Researcher: The target is the antitoxin HicB, possibly just one domain of it, and the binder is a nanobody.

Target sequence: MKTIKVIIEQAENNYCAYLESIDGIVAVGDSIEEIKANMCDSIQVLKDECDEFGYEFPEELQGEYELFYQMDVKSVLEFYTGIFTKAGLERITGINQKQLWHYASGGRKPRPEQALKIETALHKLGKELLAINL

Starting nanobody: QVQLVESGGGLVQAGGSLRLSCAASGFTFRILLGYWYRQAPGKEREWVAAINFRRGPTRYADSVKGRFTISRDNAKNTVYLQMNSLKPEDTAVYYCNVFVIDDSGKFGQYWGQGTQVTVSA

The two are predicted to dock like this:
Amino acid sequence: MKTIKVIIEQAENNYCAYLESIDGIVAVGDSIEEIKANMCDSIQVLKDECDEFGYEFPEELQGEYELFYQMDVKSVLEFYTGIFTKAGLERITGINQKQLWHYASGGRKPRPEQALKIETALHKLGKELLAINL
Amino acid sequence: QVQLVESGGGLVQAGGSLRLSCAASGFTFRILLGYWYRQAPGKEREWVAAINFRRGPTRYADSVKGRFTISRDNAKNTVYLQMNSLKPEDTAVYYCNVFVIDDSGKFGQYWGQGTQVTVSA
Repeated sequence: MKTIKVIIEQAENNYCAYLESIDGIVAVGDSIEEIKANMCDSIQVLKDECDEFGYEFPEELQGEYELFYQMDVKSVLEFYTGIFTKAGLERITGINQKQLWHYASGGRKPRPEQALKIETALHKLGKELLAINL
Repeated sequence: QVQLVESGGGLVQAGGSLRLSCAASGFTFRILLGYWYRQAPGKEREWVAAINFRRGPTRYADSVKGRFTISRDNAKNTVYLQMNSLKPEDTAVYYCNVFVIDDSGKFGQYWGQGTQVTVSA
């Protein structure tokens, strides 16, 4: 089974996504769930056109495959810098504020270990937020 | 090679309307999917509307549902965005984007240069 990566970019009000390895196929939506459904629809549009006109459908999308969805760290950080203070983001991630802003500005791409620290911190925060009863 | 030219932007008062056009030209191709995006100063580009050129289904960002209508003209290779009940928060550069396929089965995505929409209070 092939795994194909889908990059999701978070904007202020919604999302867009594209296949990492196949240029030109994109999806849009107001939620991650919509992105997943709409990516499948976009792939189907290309397949229908190829079937109708006898073009070869991309080999990467033939047979059994799964889509692996990964958020773009730059876009996620840009979004959350509008909500949290610089010190707050440093406190929860353990990553220096200057380094975080380099990631958010696109000046430096985090290594997998740094991306995992950010993800883990956000997941932990989410669990804590859901536990709040007032 | 496909080139996109947006038009129809401008200055309008809140509550007003504008119609954007995006004309695609180039060697033999067909548009499969059409999109409108927008980017306000200092913000990320965000999706606004999408249309399937094959069958016609449309999708809209929640922020514009009921106010904006995306449409197409397959014969003219043109994507439209009718914007009604405009609000100051709709102020942005609007970009069209198309997913196309040519007669050899090569596919790709193309962007327009953008057209400014400014909605005054």

Where does it sit?

Modeller: Numbering each chain sequentially, it covers a target helix bearing acidic Asp41, Asp48, Glu49 and Glu52 alongside hydrophobic Val45 and Leu46, plus a strand carrying Val26 and Val28 and nearby loops. All structures and effects on binding here are computed, not measured.

Researcher: The first candidate changes binder Leu33 to Ile in CDR1 and Arg54 to Lys in CDR2. Leu33 rests on target Ser42 and Val45; Arg54 touches Asp48 and forms salt bridges with Glu49 and Glu52.

Modeller: The predicted effect is positive, making this the working design. Ile33 keeps the same partners and Lys54 both salt bridges, so the contacts don't explain the gain.

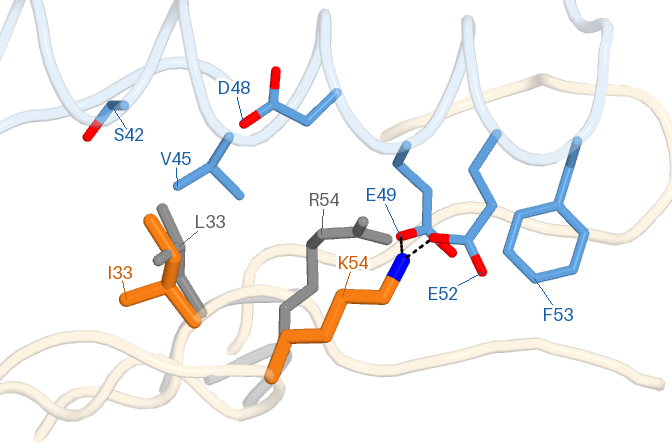
Arg54 to Lys and Leu33 to Ile, old side chains gray and new orange, with target Ser42, Val45, Glu49 and Glu52 in blue. The close-ups each come from a single predicted structure, whose polar contacts are dashed; the text counts only contacts that most of the models share.

Researcher: What about Lys54 to Arg, at those salt bridges, with Asp103 to Glu in CDR3? Asp103 makes a backbone hydrogen bond with target Tyr55.

Modeller: The calculation strongly disfavors it and finds no reliable pose. That is puzzling, since both mutations preserve charge and the starting design accommodates arginine.

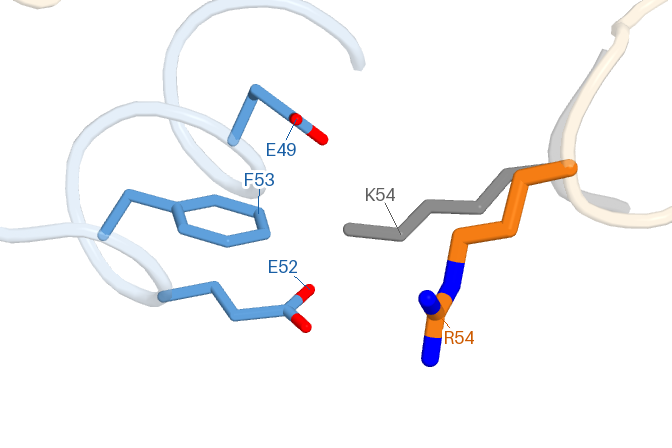
Lys54 to Arg, overlaid on the earlier pose, near target Glu49 and Glu52.

Researcher: And Phe107 to Ala with Gln109 to Asn, both in CDR3? Phe107 lies against target Ile22, Ile25, Leu46 and Pro58, and Gln109 against Gly24 and Val26.

Modeller: Predicted binding is essentially unchanged, and the working design stays. Ala107 retains only Leu46, and Asn109 only Gly24. New contacts elsewhere, including the framework's with target Glu12, may compensate.

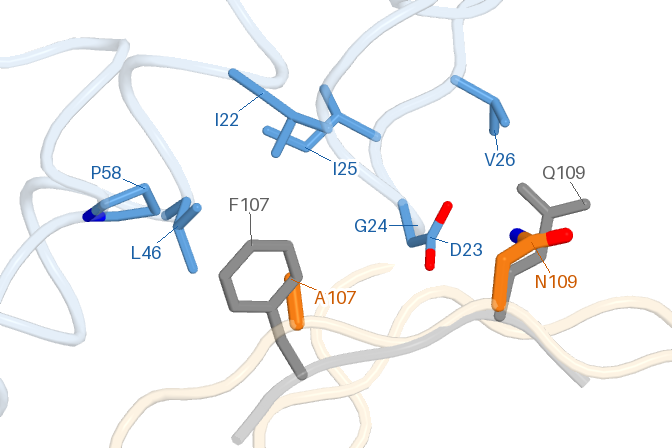
Phe107 to Ala and Gln109 to Asn beside target Ile22, Gly24, Ile25, Val26 and Leu46.

Researcher: Suppose we change Arg30 to Lys in CDR1 and Asn52 to Tyr in CDR2. Arg30 pairs with target Glu49, leans on Phe53 and hydrogen-bonds to Tyr55; Asn52 grazes Val45.

Modeller: That is predicted to diminish binding sharply, leaving no trustworthy pose. Lysine may not reproduce arginine's several interactions, or tyrosine may crowd the helix.

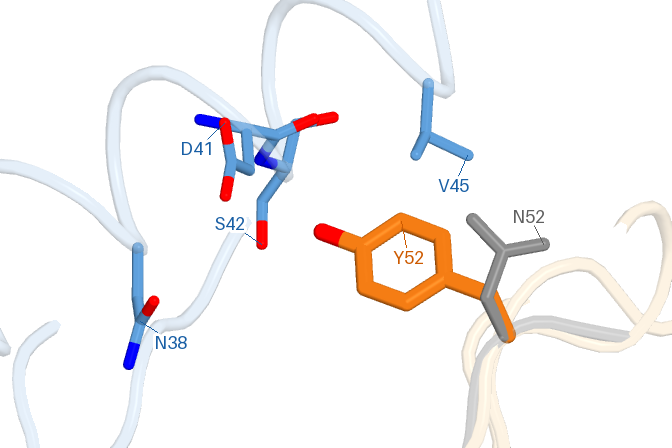
Asn52 to Tyr, overlaid on the earlier pose, near target Ser42 and Val45.

Researcher: How do Ile33 to Val and Tyr35 to Val fare in CDR1? Ile33 meets target Ser42 and Val45, while Tyr35 covers Val26 and Val28 and hydrogen-bonds to Val26's backbone.

Modeller: The predicted effect is strongly negative. Neither valine keeps a steady contact, and binder Tyr37 loses target Val28. The smaller side chains probably fall short of the surface.

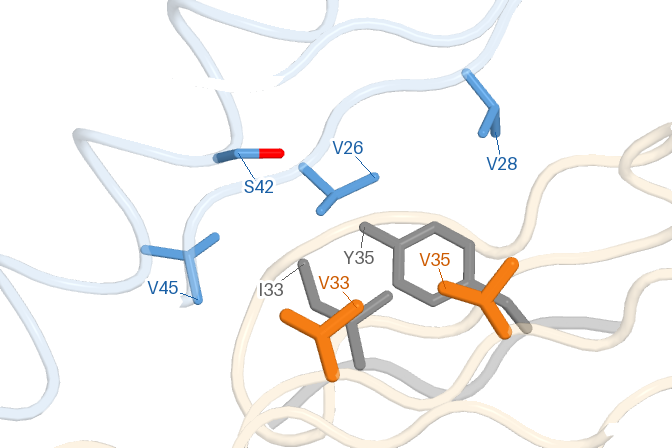
Ile33 to Val and Tyr35 to Val facing target Val26, Val28, Ser42 and Val45.

Researcher: Take Tyr35 to Thr, at those strand valines, with Asp102 to Glu in CDR3. Asp102 has a backbone hydrogen bond with target Tyr55.

Modeller: This candidate is heavily disfavored by the calculation, with no dependable pose. Threonine has a hydroxyl but probably lacks tyrosine's reach, though Glu102 could contribute.

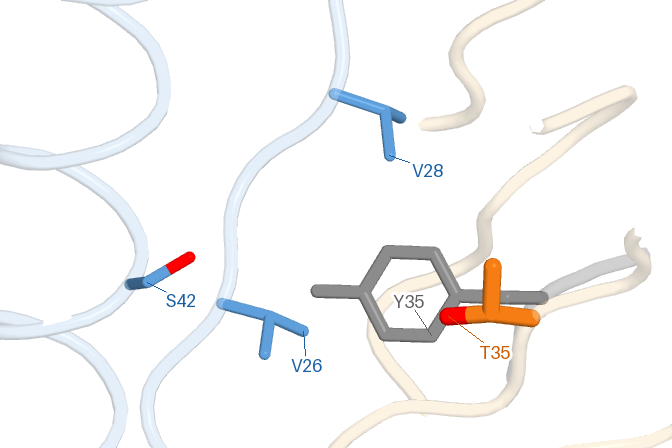
Tyr35 to Thr near target Val26, Val28 and Ser42.

Researcher: What of Arg30 to Phe with Tyr35 to Phe? Those are the residues engaging target Glu49 and the Val26 backbone, respectively.

Modeller: Predicted binding falls steeply, and the pose is uncertain. Phenylalanine can supply neither the salt bridge nor the hydroxyl's hydrogen bond, and either loss might matter.

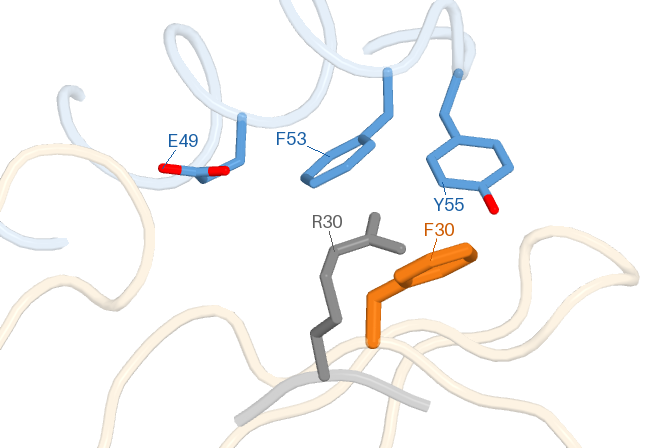
Arg30 to Phe beside target Glu49, Phe53 and Tyr55.

Researcher: Consider Arg30 to Glu, opposite target Glu49, and Phe107 to Thr, in the hydrophobic patch around target Ile25 and Leu46.

Modeller: The predicted effect is very negative, without a credible pose. Repulsion between Glu30 and target Glu49 is plausible, especially since shrinking residue 107 is tolerated in the alanine candidate.

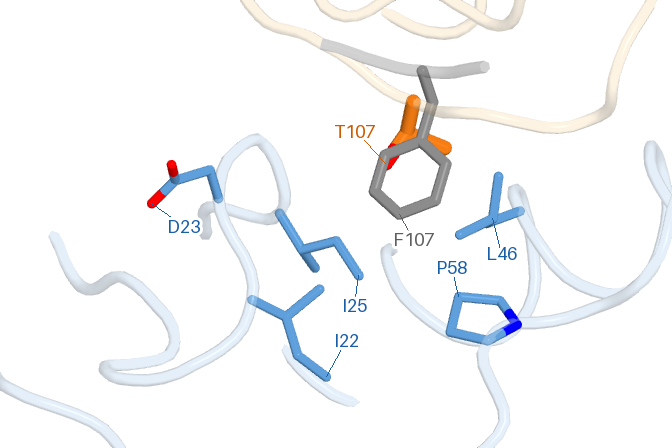
Phe107 to Thr, overlaid on the earlier pose, near target Ile22, Ile25, Leu46 and Pro58.

Researcher: And Ile101 to Ser with Asp103 to Leu, in CDR3? Ile101 nestles against target Glu49 and Tyr55, and Asp103 has its backbone bond with that tyrosine.

Modeller: They are predicted to diminish binding. Ser101 gains a hydrogen bond to Glu49 but leaves Tyr55, which Leu103 only brushes. Binder Phe99 and Phe107 also lose hydrophobic contacts, suggesting a loosened loop.

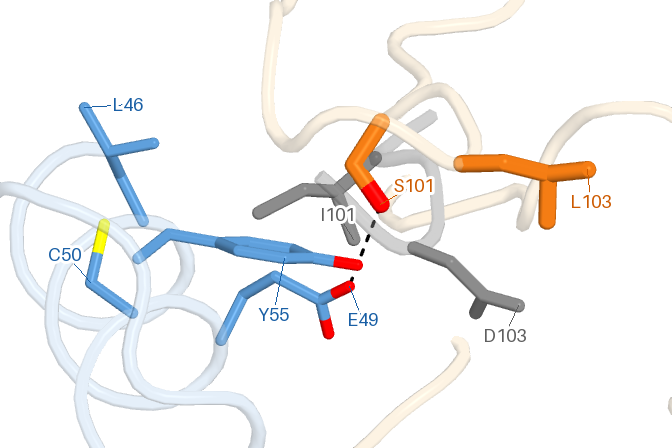
Ile101 to Ser and Asp103 to Leu near target Leu46, Glu49 and Tyr55.

Researcher: What happens with Arg55 to Tyr in CDR2, plus Asp103 to Glu? Binder Arg55 has no steady contact, while Asp103 bonds to target Tyr55.

Modeller: The pair is favored by the calculation and becomes the working design. Binder Tyr55 lies against target Asp48 and hydrogen-bonds to it, while Glu103 only skims target Tyr55. The Asp48 contact plausibly helps, though neither mutation appears alone. Glu103 is evidently acceptable in this setting.

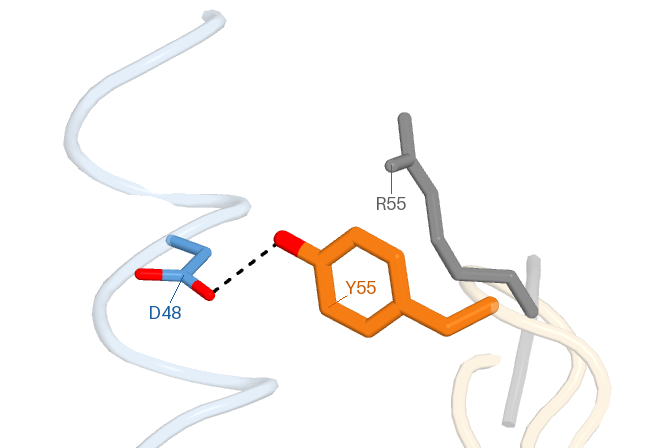
Binder Arg55 to Tyr beside target Asp48.

Researcher: From there, how about Tyr35 to Asn and, in CDR2, Arg59 to Pro? Tyr35 still covers target Val26 and Val28; Arg59 hydrogen-bonds to Asn38 and pairs with Asp41.

Modeller: The computed effect is severely negative, and no convincing pose emerges. Asparagine offers the valines little hydrophobic surface, while proline removes the charge and may distort the backbone.

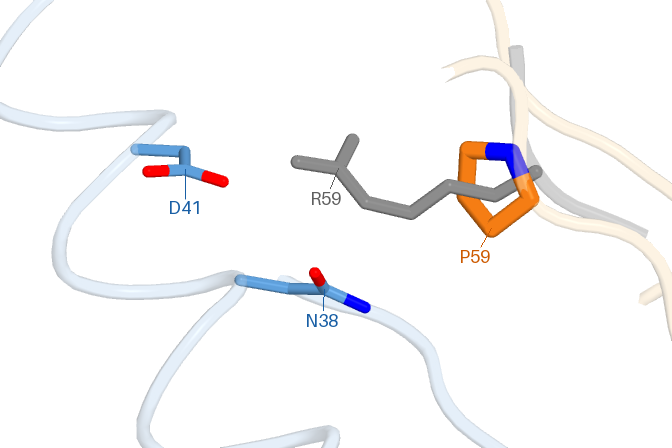
Arg59 to Pro, overlaid on the earlier pose, near target Asn38 and Asp41.

Researcher: And Gly105 to Trp with Phe107 to Trp, in CDR3? Gly105 hardly meets target Tyr55, and Phe107 occupies the patch by Ile22 and Leu46.

Modeller: The calculation disfavors this by a wide margin, yielding no reliable pose. Two large rings may overfill the space, or the loop may need glycine's flexibility.

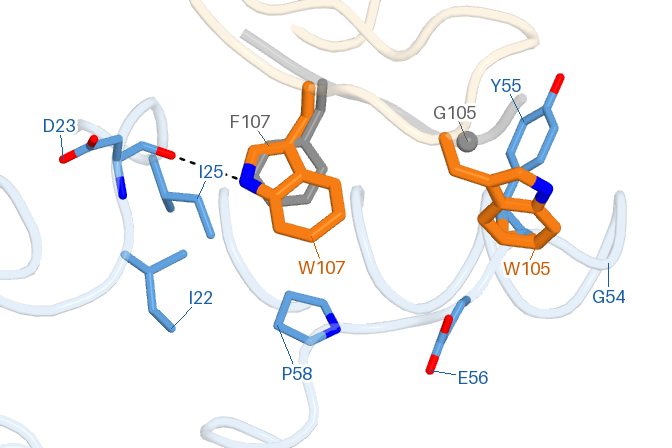
Gly105 to Trp and Phe107 to Trp near target Ile22, Ile25, Tyr55 and Pro58.

Researcher: What about binder Asn52 to Thr and Tyr55 to Ser? Asn52 grazes target Val45, and Tyr55 holds Asp48.

Modeller: They are predicted to diminish binding greatly. Ser55 has no lasting contact, Thr52 brushes target Gly24 instead, and binder Ile33 and Lys54 lose Val45. The nanobody seems to shift away from the helix.

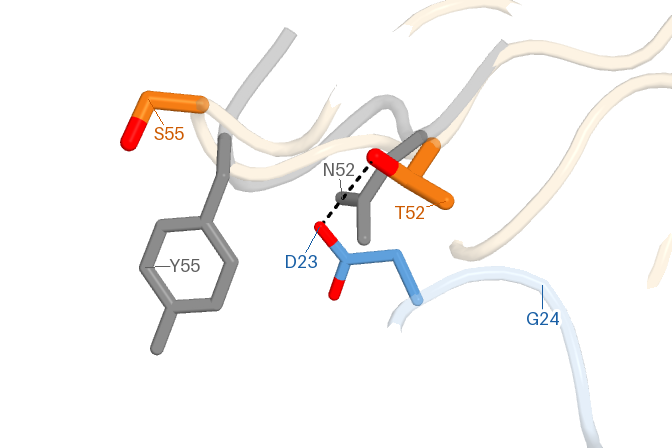
Asn52 to Thr and Tyr55 to Ser near target Asp23 and Gly24, with the old binder overlaid on the new pose.

Researcher: Now pair binder Tyr55 to Ser, at target Asp48, with Phe107 to Leu, at the four-residue hydrophobic patch.

Modeller: The predicted effect is strongly negative. Ser55 again makes no stable contact, and Leu107 keeps only target Ile25 and Leu46. Serine is the common suspect, although losing Asp48 may not explain everything, since Arg55 also lacks that contact.

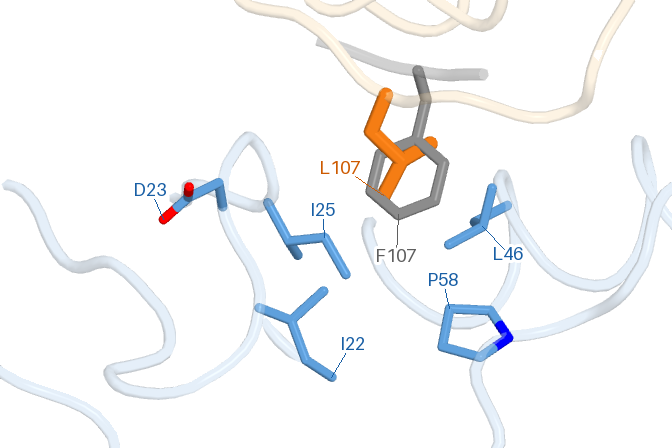
Phe107 to Leu among target Ile22, Ile25, Leu46 and Pro58.

Researcher: And Lys54 to Asn with Ser104 to Asn in CDR3? Lys54 now touches target Val45 and Asp48 besides bridging Glu49 and Glu52; Ser104 scarcely reaches target Tyr55.

Modeller: This is strongly disfavored by the calculation, with no secure pose. Short, neutral Asn54 cannot form the salt bridges, a likely cause, though Asn104 may contribute.

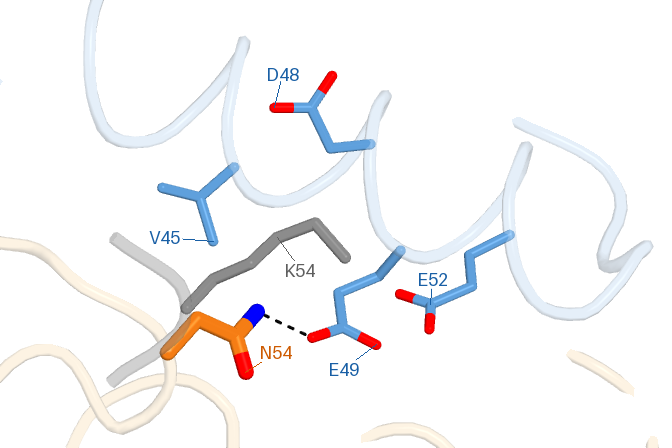
Lys54 to Asn facing target Val45, Asp48, Glu49 and Glu52.

Researcher: Which design comes out best?

Modeller: The one carrying Leu33 to Ile, Arg54 to Lys, Arg55 to Tyr and Asp103 to Glu. These together are predicted to boost binding over the start, with moderate confidence in the interface.

Final nanobody: QVQLVESGGGLVQAGGSLRLSCAASGFTFRILIGYWYRQAPGKEREWVAAINFKYGPTRYADSVKGRFTISRDNAKNTVYLQMNSLKPEDTAVYYCNVFVIDESGKFGQYWGQGTQVTVSA

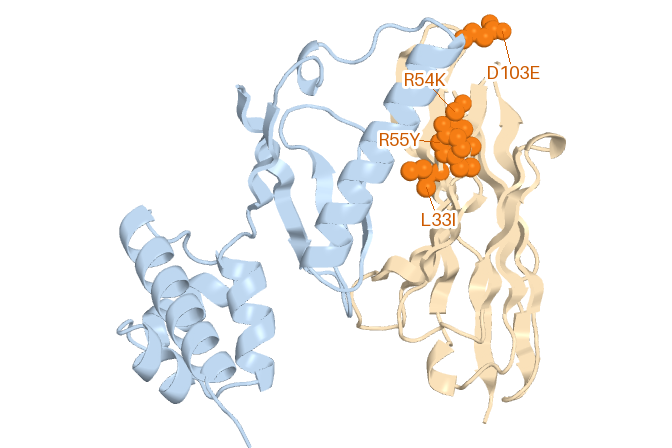
The final complex, target pale blue and binder pale orange, with side chains that differ from the start as orange spheres.

Researcher: So what does this target want?

Modeller: The predictions favor positive charges along its acidic helix: binder Arg30 at Glu49, Lys54 at Glu49 and Glu52, and Arg59 at Asp41, with binder Tyr55 hydrogen-bonding to Asp48. They also favor hydrophobic coverage, with binder Ile33 on Val45, Tyr35 on Val26 and Val28, and Ile101 on target Tyr55. Binder Phe107 fits the patch around Leu46, though alanine is tolerated alongside Asn109.

Because the mutations come in pairs, individual roles remain inferences. Still, the predictions argue against removing or reversing those charges, shrinking binder residues 35, 55 or 101, and adding bulky rings at binder positions 52 or 105.